# Fitting a nanobody to a sulfhydryl oxidase

A surface that mixes charged side chains, small hydrophobic groups and exposed backbone poses an awkward problem: a binder must cover the oily parts without stranding polar groups away from water. This site, formed by helices and loops of a sulfhydryl oxidase from Heterotrichida, presented such a mixture.

Target sequence: MDCGEDICEEAHIPKTIYKGGNEIPCPPSKQSIGRFGWGLLHTIAAHYPDDPSDDWKDKHQRFIHAFSRTFPCKSCGYHFHQMIKEKPPKLENREQISVWTCEMHNEINAMLNKPVFPCTLESLDLRWRKGKPPCTATINNL

Starting nanobody (VHH): EVQLVESGGGLVQAGGSLRLSCVASGISISKELLAWYRQPPGNERDWVATITSYGTNYADSVKGRFTVSRDNAKNTLYLQMNSLEPEDTATYYCWDQKYNIWGQGTLVTVSS

A model of the two together, with the target as the first chain:
Amino acid sequence: MDCGEDICEEAHIPKTIYKGGNEIPCPPSKQSIGRFGWGLLHTIAAHYPDDPSDDWKDKHQRFIHAFSRTFPCKSCGYHFHQMIKEKPPKLENREQISVWTCEMHNEINAMLNKPVFPCTLESLDLRWRKGKPPCTATINNL
Amino acid sequence: EVQLVESGGGLVQAGGSLRLSCVASGISISKELLAWYRQPPGNERDWVATITSYGTNYADSVKGRFTVSRDNAKNTLYLQMNSLEPEDTATYYCWDQKYNIWGQGTLVTVSS
């Protein structure tokens, strides 16, 4: 499964030398912010409980709606927010939120002329939860 | 029950054209995200084209040669394939996101 990258860290991120000799990356591009955003949402879904409390469902409902309204991608942020209104998050268990997140990602990818992929829990767990060699090394920061 | 059935595959010479159909039953395809995939012999299934209520998009290898469309009245998804190349040889599948279902596939063979 591919969200546009094979790994969560970009090898070609531009950097600059910070005062004091430390190297710091440039601000993320809109493309990078999109990848980071989807990576976060998929990871949240992958680690969502199989049997969540009502309080946990409410927290995720509120988070997803707020995230969609504040996401710094003018065109895709607007569309994502409209999609959530039509197709609300499915929060009953880990499988439902994982599949829901993948389906929303496909809708956005289609708008961005990017590939879509089938949303099975098995494939989503391979990509976002468990991985397989060589992907057993680490899950990097956004 | 929900089903997708592809048809229209066959043998065609390079440079030729072919139109694939994917007939849906048990669902309405209007406003759904639908996609075409293909599986070349001995290879993995690759994405080809997507249609949504907002538009269409295509893999780079087929852009300009293939056109995806749908006919809501016939509940049918189409893939018009022009300027076919031997590399287009594959079994073509349609896929519905909402129900996560595939058709059985239709074989396209492009001879040089």

All structures were computed rather than measured, as was every verdict on whether a change strengthened, weakened or maintained binding. Numbering ran sequentially along each chain, without an antibody scheme.

At the start, the binder's framework residues Tyr37, Trp47 and Trp102 lay against the target loop from Lys114 to Pro118. From the binder's variable loops (CDRs), Leu33, Asn57 and Gln97 reached the helix bearing target Glu103, Asn106, Glu107 and Ala110.

## Candidate 1

Asparagine 57 to arginine and glutamine 97 to lysine likely made a poorer binder than the running best, at this point the starting design. In CDR2, Asn57 had hydrogen-bonded to the backbone of target Ala110. In CDR3, Gln97 had bonded to target Asn106 and the Glu103 backbone. Long cations may have been poor substitutes for these amides, but the candidate could not be placed reliably, and neither change could be blamed alone.

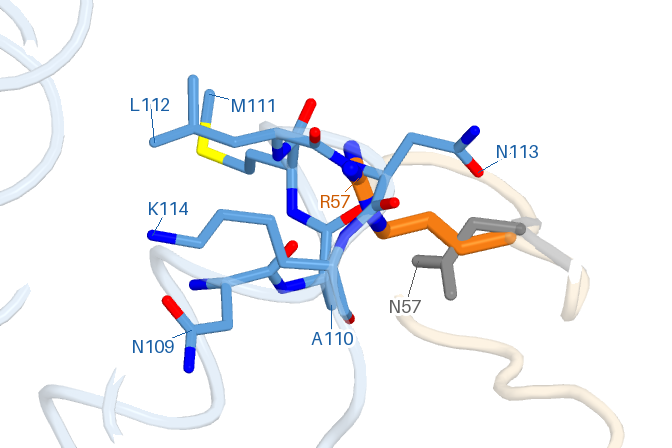
Binder asparagine 57 (gray) to arginine (orange), overlaid on the earlier pose near target Ala110 and Asn113 (blue). Each close-up shows one of several predicted models, with close polar atoms joined by dashes; the text counts only contacts that most of the models share.

## Candidate 2

The bottom line on asparagine 100 to aspartate was poorer predicted binding. This CDR3 residue had only grazed target Pro118, Cys119 and Thr120, and no trustworthy complex emerged with aspartate. Because the two side chains have nearly the same shape, the added charge or lost hydrogen-bond donor was a plausible cause.

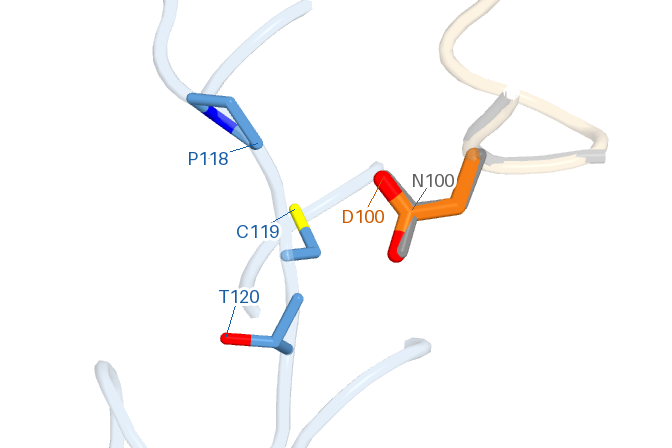
Binder asparagine 100 to aspartate, overlaid on the earlier pose beside target Pro118, Cys119 and Thr120.

## Candidate 3

For glutamine 97 to tyrosine, the computed effect on affinity was detrimental. The glutamine had hydrogen-bonded to target Glu103 and Asn106, whereas the tyrosine variant's placement was uncertain. A bulky, rigid ring probably could not reproduce the amide's fit against the helix.

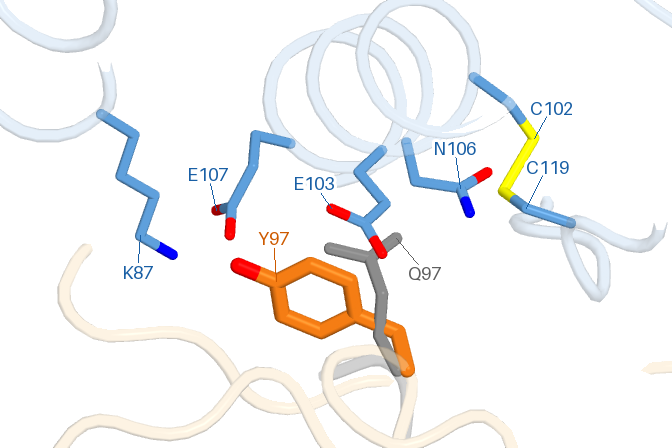
Binder glutamine 97 to tyrosine, overlaid on the earlier pose near target Glu103, Asn106 and Glu107.

## Candidate 4

Once lysine 98 to glycine and asparagine 100 to serine were introduced, the nanobody was predicted to bind more tightly. Position 98 brushed target Glu103 both before and after, while position 100 gave up its faint contact with target Pro118 through Thr120. These contacts did not explain the gain, though smaller residues may have let CDR3 settle more comfortably. Both changes entered the running best.

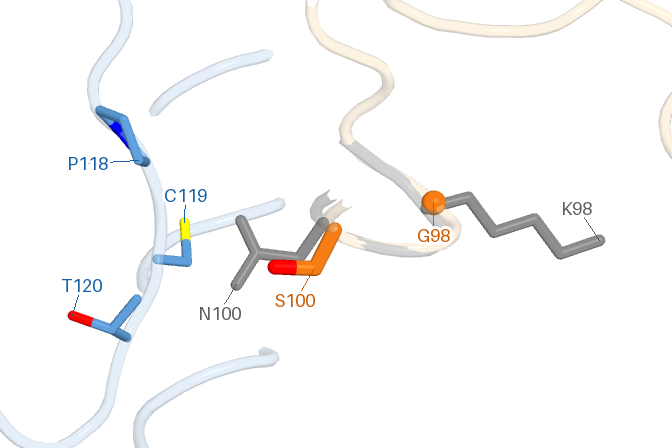
Binder asparagine 100 to serine and lysine 98 to glycine, with target Pro118, Cys119 and Thr120.

## Candidate 5

The takeaway for serine 53 to lysine was that modelled binding improved. The serine, in CDR2, had no lasting partner, but the lysine formed a salt bridge with target Glu86. Its length and positive charge apparently brought an unused carboxylate within reach. The change was kept.

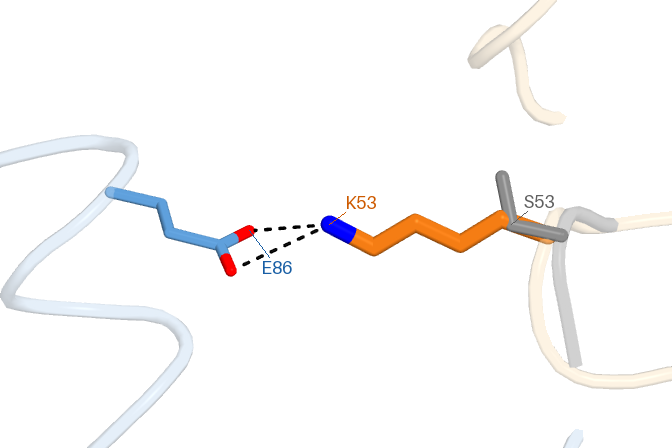
Binder serine 53 to lysine, with target Glu86.

## Candidate 6

Serine 28 to asparagine, alanine 35 to isoleucine and glutamine 97 to asparagine likely gave a better binder than the running best. In CDR1, position 28 stayed clear of the target, while Ile35 nestled against target Val116, which alanine had scarcely reached. Binder Asn97 retained the bonds to target Asn106 and the Glu103 backbone and added one to Glu107.

The nanobody also shifted. Its Leu33 exchanged target Asn106 and Val116 for Ala110, and its Tyr37 moved a hydrogen bond from the backbone of target Val116 to that of Phe117, resting against that residue too. Fuller hydrophobic contact and a shorter amide could each have helped, and all three changes were carried forward.

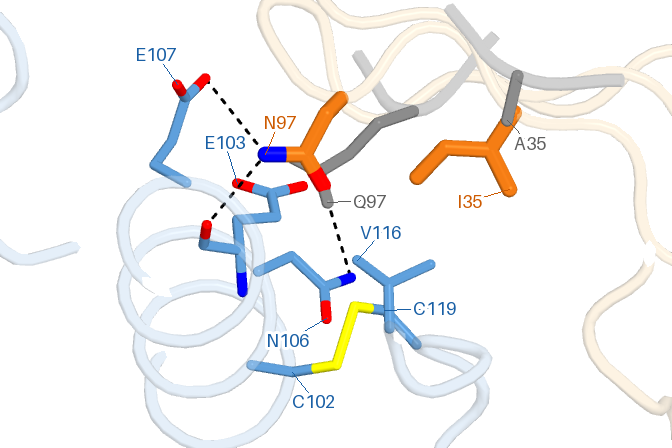
Binder glutamine 97 to asparagine and alanine 35 to isoleucine, with target Glu103, Asn106, Glu107 and Val116.

## Candidate 7

For isoleucine 35 to leucine, threonine 50 to leucine and asparagine 97 to glycine, the bottom line was much poorer predicted binding. Previously, binder Ile35 had rested on target Val116, and binder Thr50 in CDR2 had skimmed target Ala110 and Val116. No dependable arrangement was found afterwards. Glycine removed the amide facing target Glu103 and Asn106, a likely cost, although the leucines might also have crowded the interface.

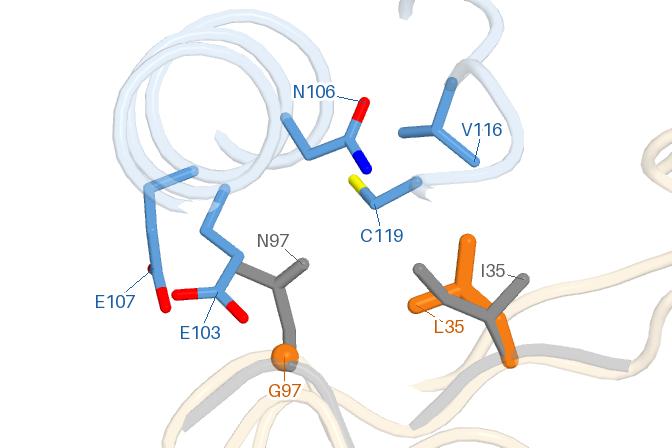
Binder asparagine 97 to glycine and isoleucine 35 to leucine, overlaid on the earlier pose near target Glu103, Asn106 and Val116.

## Candidate 8

The expected effect on affinity of leucine 33 to lysine, isoleucine 35 to tyrosine and asparagine 97 to tyrosine was strongly detrimental. A charge replaced the CDR1 leucine lying on target Glu107 and Ala110, and large rings replaced the side chains meeting target Val116 and Glu103. The resulting complex was too uncertain to interpret. Tyrosine at 97 had already fared poorly alone, which made it a suspect without clearing the others.

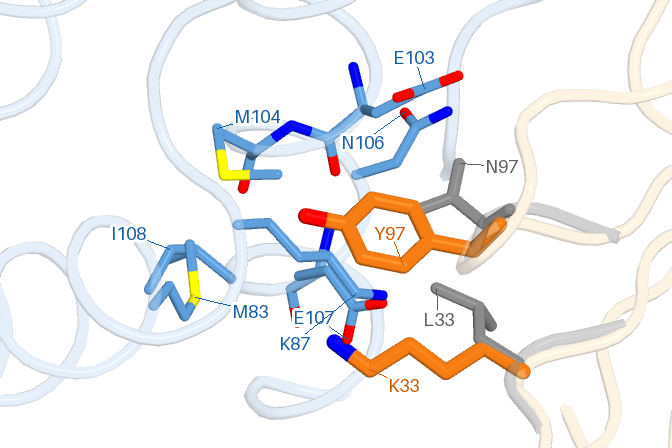
Binder asparagine 97 to tyrosine and leucine 33 to lysine, overlaid on the earlier pose near target Glu103, Asn106 and Glu107.

## Candidate 9

With isoleucine 35 to proline in place, the nanobody was modelled as neither a tighter nor a weaker binder. Proline still pressed against target Val116, while binder Leu33 gained contact with target Asn106 and binder Tyr54 with target Met111. A compact nonpolar ring seemed able to stand in for the branched chain. The running best retained isoleucine.

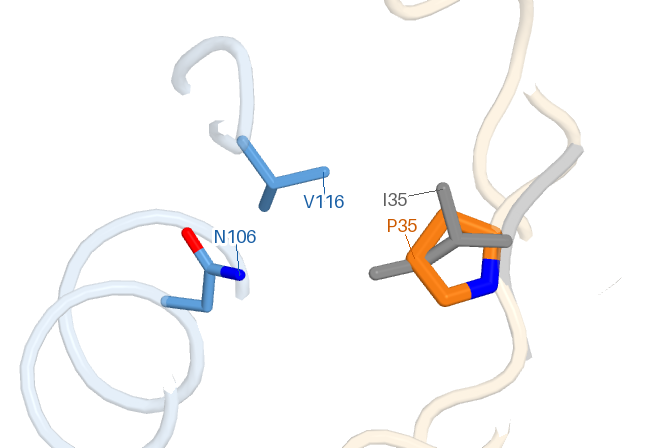
Binder isoleucine 35 to proline, with target Asn106 and Val116.

## Candidate 10

The takeaway for isoleucine 35 to serine with asparagine 57 to aspartate was that computed binding deteriorated sharply. Binder Ile35 had covered target Val116, and binder Asn57 had by now come to hydrogen-bond with the backbone of target Asn113. The candidate had no convincing placement. Serine offers little hydrophobic surface, and aspartate cannot donate a hydrogen bond as an amide does, so either could have contributed.

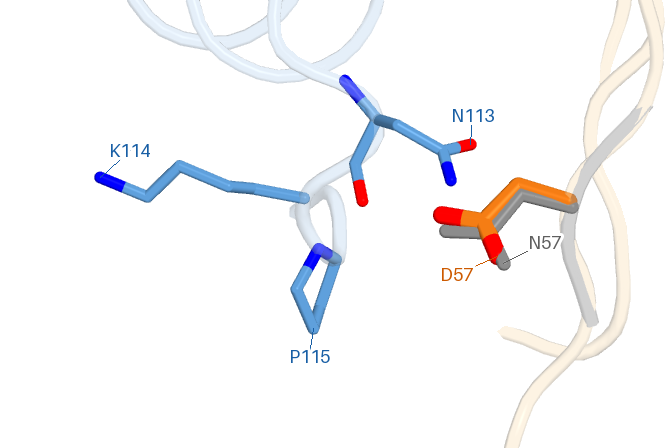
Binder asparagine 57 to aspartate, overlaid on the earlier pose beside target Asn113, Lys114 and Pro115.

## Candidate 11

Leucine 33 to arginine, asparagine 57 to leucine and glycine 98 to glutamate likely produced a far poorer binder than the running best. The old leucine had leaned on target Glu107 and Ala110, the asparagine had bonded to target Asn113, and the glycine had just reached target Lys87. New contacts could not be assigned with confidence. Any attraction between opposite charges was perhaps outweighed by added bulk or the missing amide.

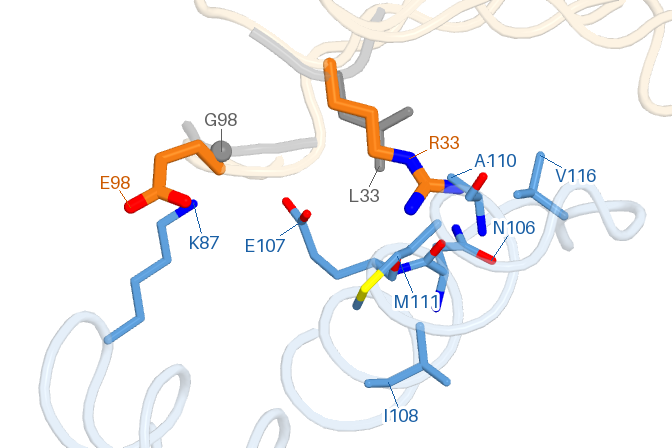
Binder leucine 33 to arginine and glycine 98 to glutamate, overlaid on the earlier pose near target Lys87, Glu107 and Ala110.

## Candidate 12

Leucine 33 to serine, threonine 52 to serine and asparagine 57 to aspartate came down to much poorer predicted binding. The nanobody sat differently on the target. Position 33 left target Glu107 and Ala110 for Pro88, position 52 lost its light touch on Ala110, and position 57 traded Asn113 for a salt bridge with target Lys85. The new ion pair apparently did not make up for losing the earlier arrangement.

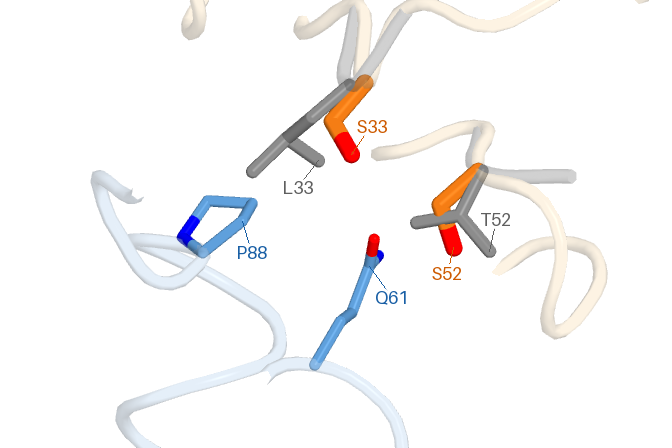
Binder leucine 33 to serine and threonine 52 to serine, with the old binder overlaid on the new pose near target Gln61 and Pro88.

## Candidate 13

For glutamate 32 to histidine, the modelled effect on affinity was beneficial. Neither side chain at this CDR1 position held a persistent target contact, but the backbone of binder Ser100 gained a hydrogen bond to target Glu103. The benefit was presumably indirect, through loop shape or reduced negative charge facing an acidic helix. Histidine joined the running best.

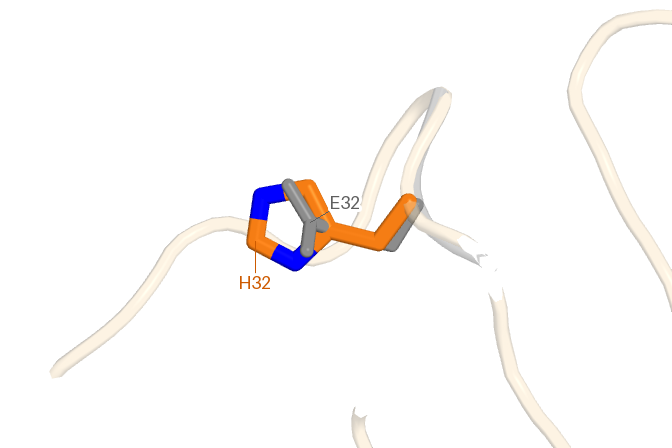
Binder glutamate 32 to histidine, with no target residue near enough to be drawn.

## Candidate 14

Once asparagine 97 to phenylalanine and glycine 98 to asparagine were introduced, the nanobody was expected to bind far more weakly. Binder Asn97 had bonded to target Asn106 and the Glu103 backbone, and binder Gly98 had grazed target Lys87 and Glu103. The new binding geometry remained unresolved. Phenylalanine lacks a polar group for those bonds, and the result echoed the tyrosine candidates, although losing glycine's flexibility may also have mattered.

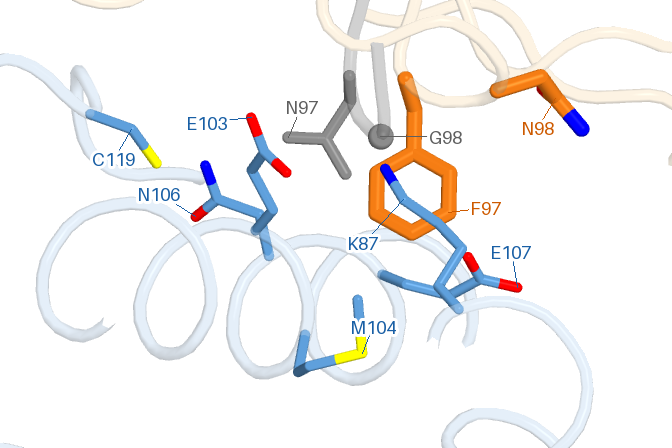
Binder asparagine 97 to phenylalanine and glycine 98 to asparagine, with target Lys87, Glu103 and Asn106.

## Candidate 15

The takeaway for threonine 52 to aspartate was that predicted binding deteriorated. In CDR2, threonine had lightly touched target Ala110, and aspartate brushed both Ala110 and Met111. Elsewhere, binder Asn97 gained a hydrogen bond to target Glu107, but the binder's Ser100 backbone lost its bond to target Glu103. That loss, or a carboxylate beside nonpolar residues, could have accounted for the decline.

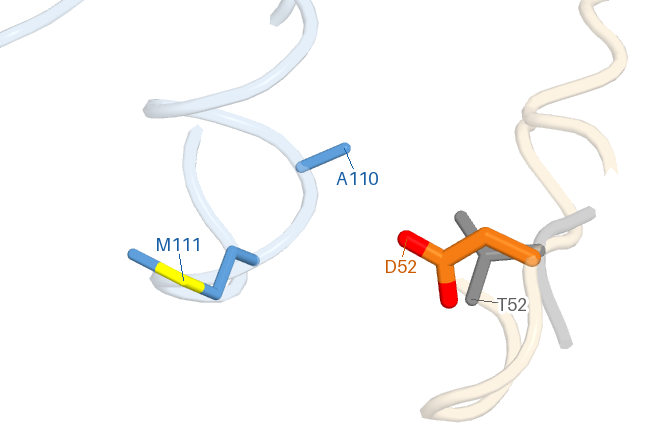
Binder threonine 52 to aspartate, with target Ala110 and Met111.

## Candidate 16

Threonine 52 to serine likely made a better binder than the running best. Serine kept the same marginal contact with target Ala110, while nearby binder Tyr54 came to rest on target Met111. Removing a methyl group may have given the ring room to settle without introducing a charge. The change was kept, and its result alone suggested that the accompanying changes had driven the loss in candidate 12.

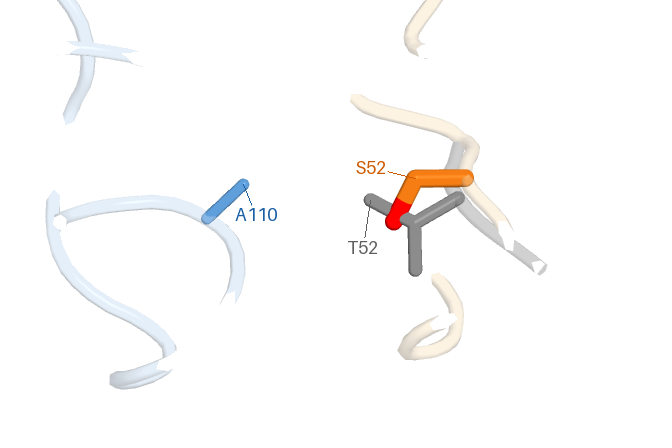
Binder threonine 52 to serine, with target Ala110.

## Candidate 17

The bottom line on tyrosine 54 to glutamate with glycine 98 to glutamine was poorer computed binding. The CDR2 tyrosine had hydrogen-bonded to target Glu107 and covered Ala110 and Met111, whereas glutamate found no stable partner. The backbone at 98 kept a bond to target Lys87 but lost one to Glu103. New bonds from binder Asn97 to target Glu107 and binder Ser100 to target Lys90 apparently did not compensate. Losing the ring was a plausible cause, though it was not tested alone.

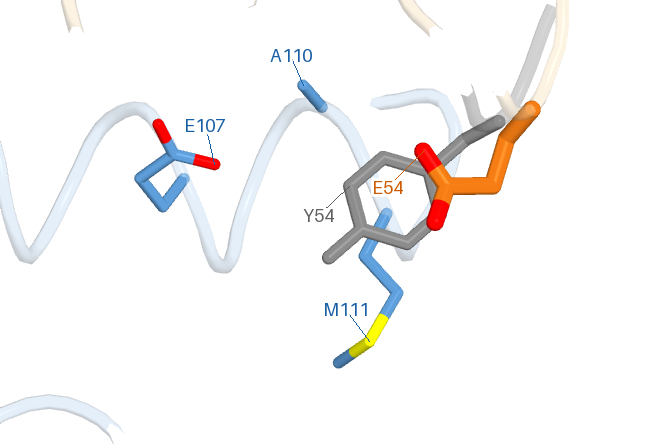
Binder tyrosine 54 to glutamate, with target Glu107, Ala110 and Met111.

## The final design

Candidate 16 was the overall best, with a confidently modelled interface and far better predicted binding than the start. It carried the new residues Asn28, His32, Ile35, Ser52, Lys53, Asn97, Gly98 and Ser100.

Final sequence: EVQLVESGGGLVQAGGSLRLSCVASGINISKHLLIWYRQPPGNERDWVATISKYGTNYADSVKGRFTVSRDNAKNTLYLQMNSLEPEDTATYYCWDNGYSIWGQGTLVTVSS

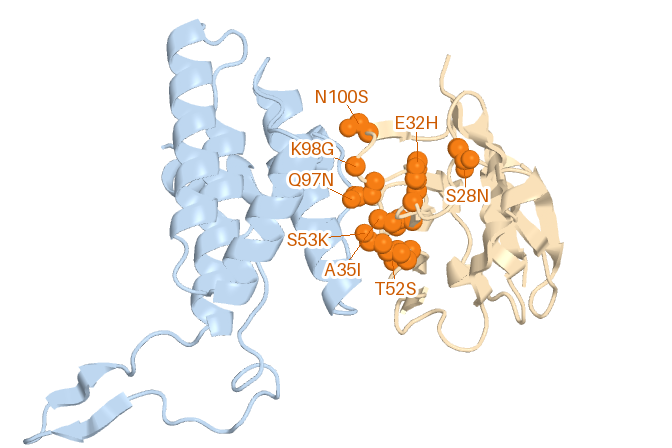
The whole final complex, with the target pale blue, the binder pale orange and side chains that differ from the start as orange spheres.

## What the predictions favored

Along the target loop from Pro115 to Thr120, the predictions favored nonpolar cover. Binder Tyr37, Trp47, Trp95 and Trp102 supplied much of it, though none was varied, and either isoleucine or proline at 35 suited target Val116. Nearby, binder Glu44 formed a salt bridge with target Lys132.

Against the target helix, the preferred binder had leucine at 33, tyrosine at 54 and neutral amides at 97 and, just past the helix's end, 57. Small residues at 52, 98 and 100 completed the fit, with the latter two hydrogen-bonding to target Glu103 and nearby lysines. Histidine at 32 and lysine at 53 each helped, although the latter's salt bridge was not among the final model's main contacts.

The predictions argued against aromatic rings at binder position 97 and aspartate at 52 or 100. Replacing Leu33, Tyr54 or Asn57 also looked unfavorable, though that evidence came only from combined changes.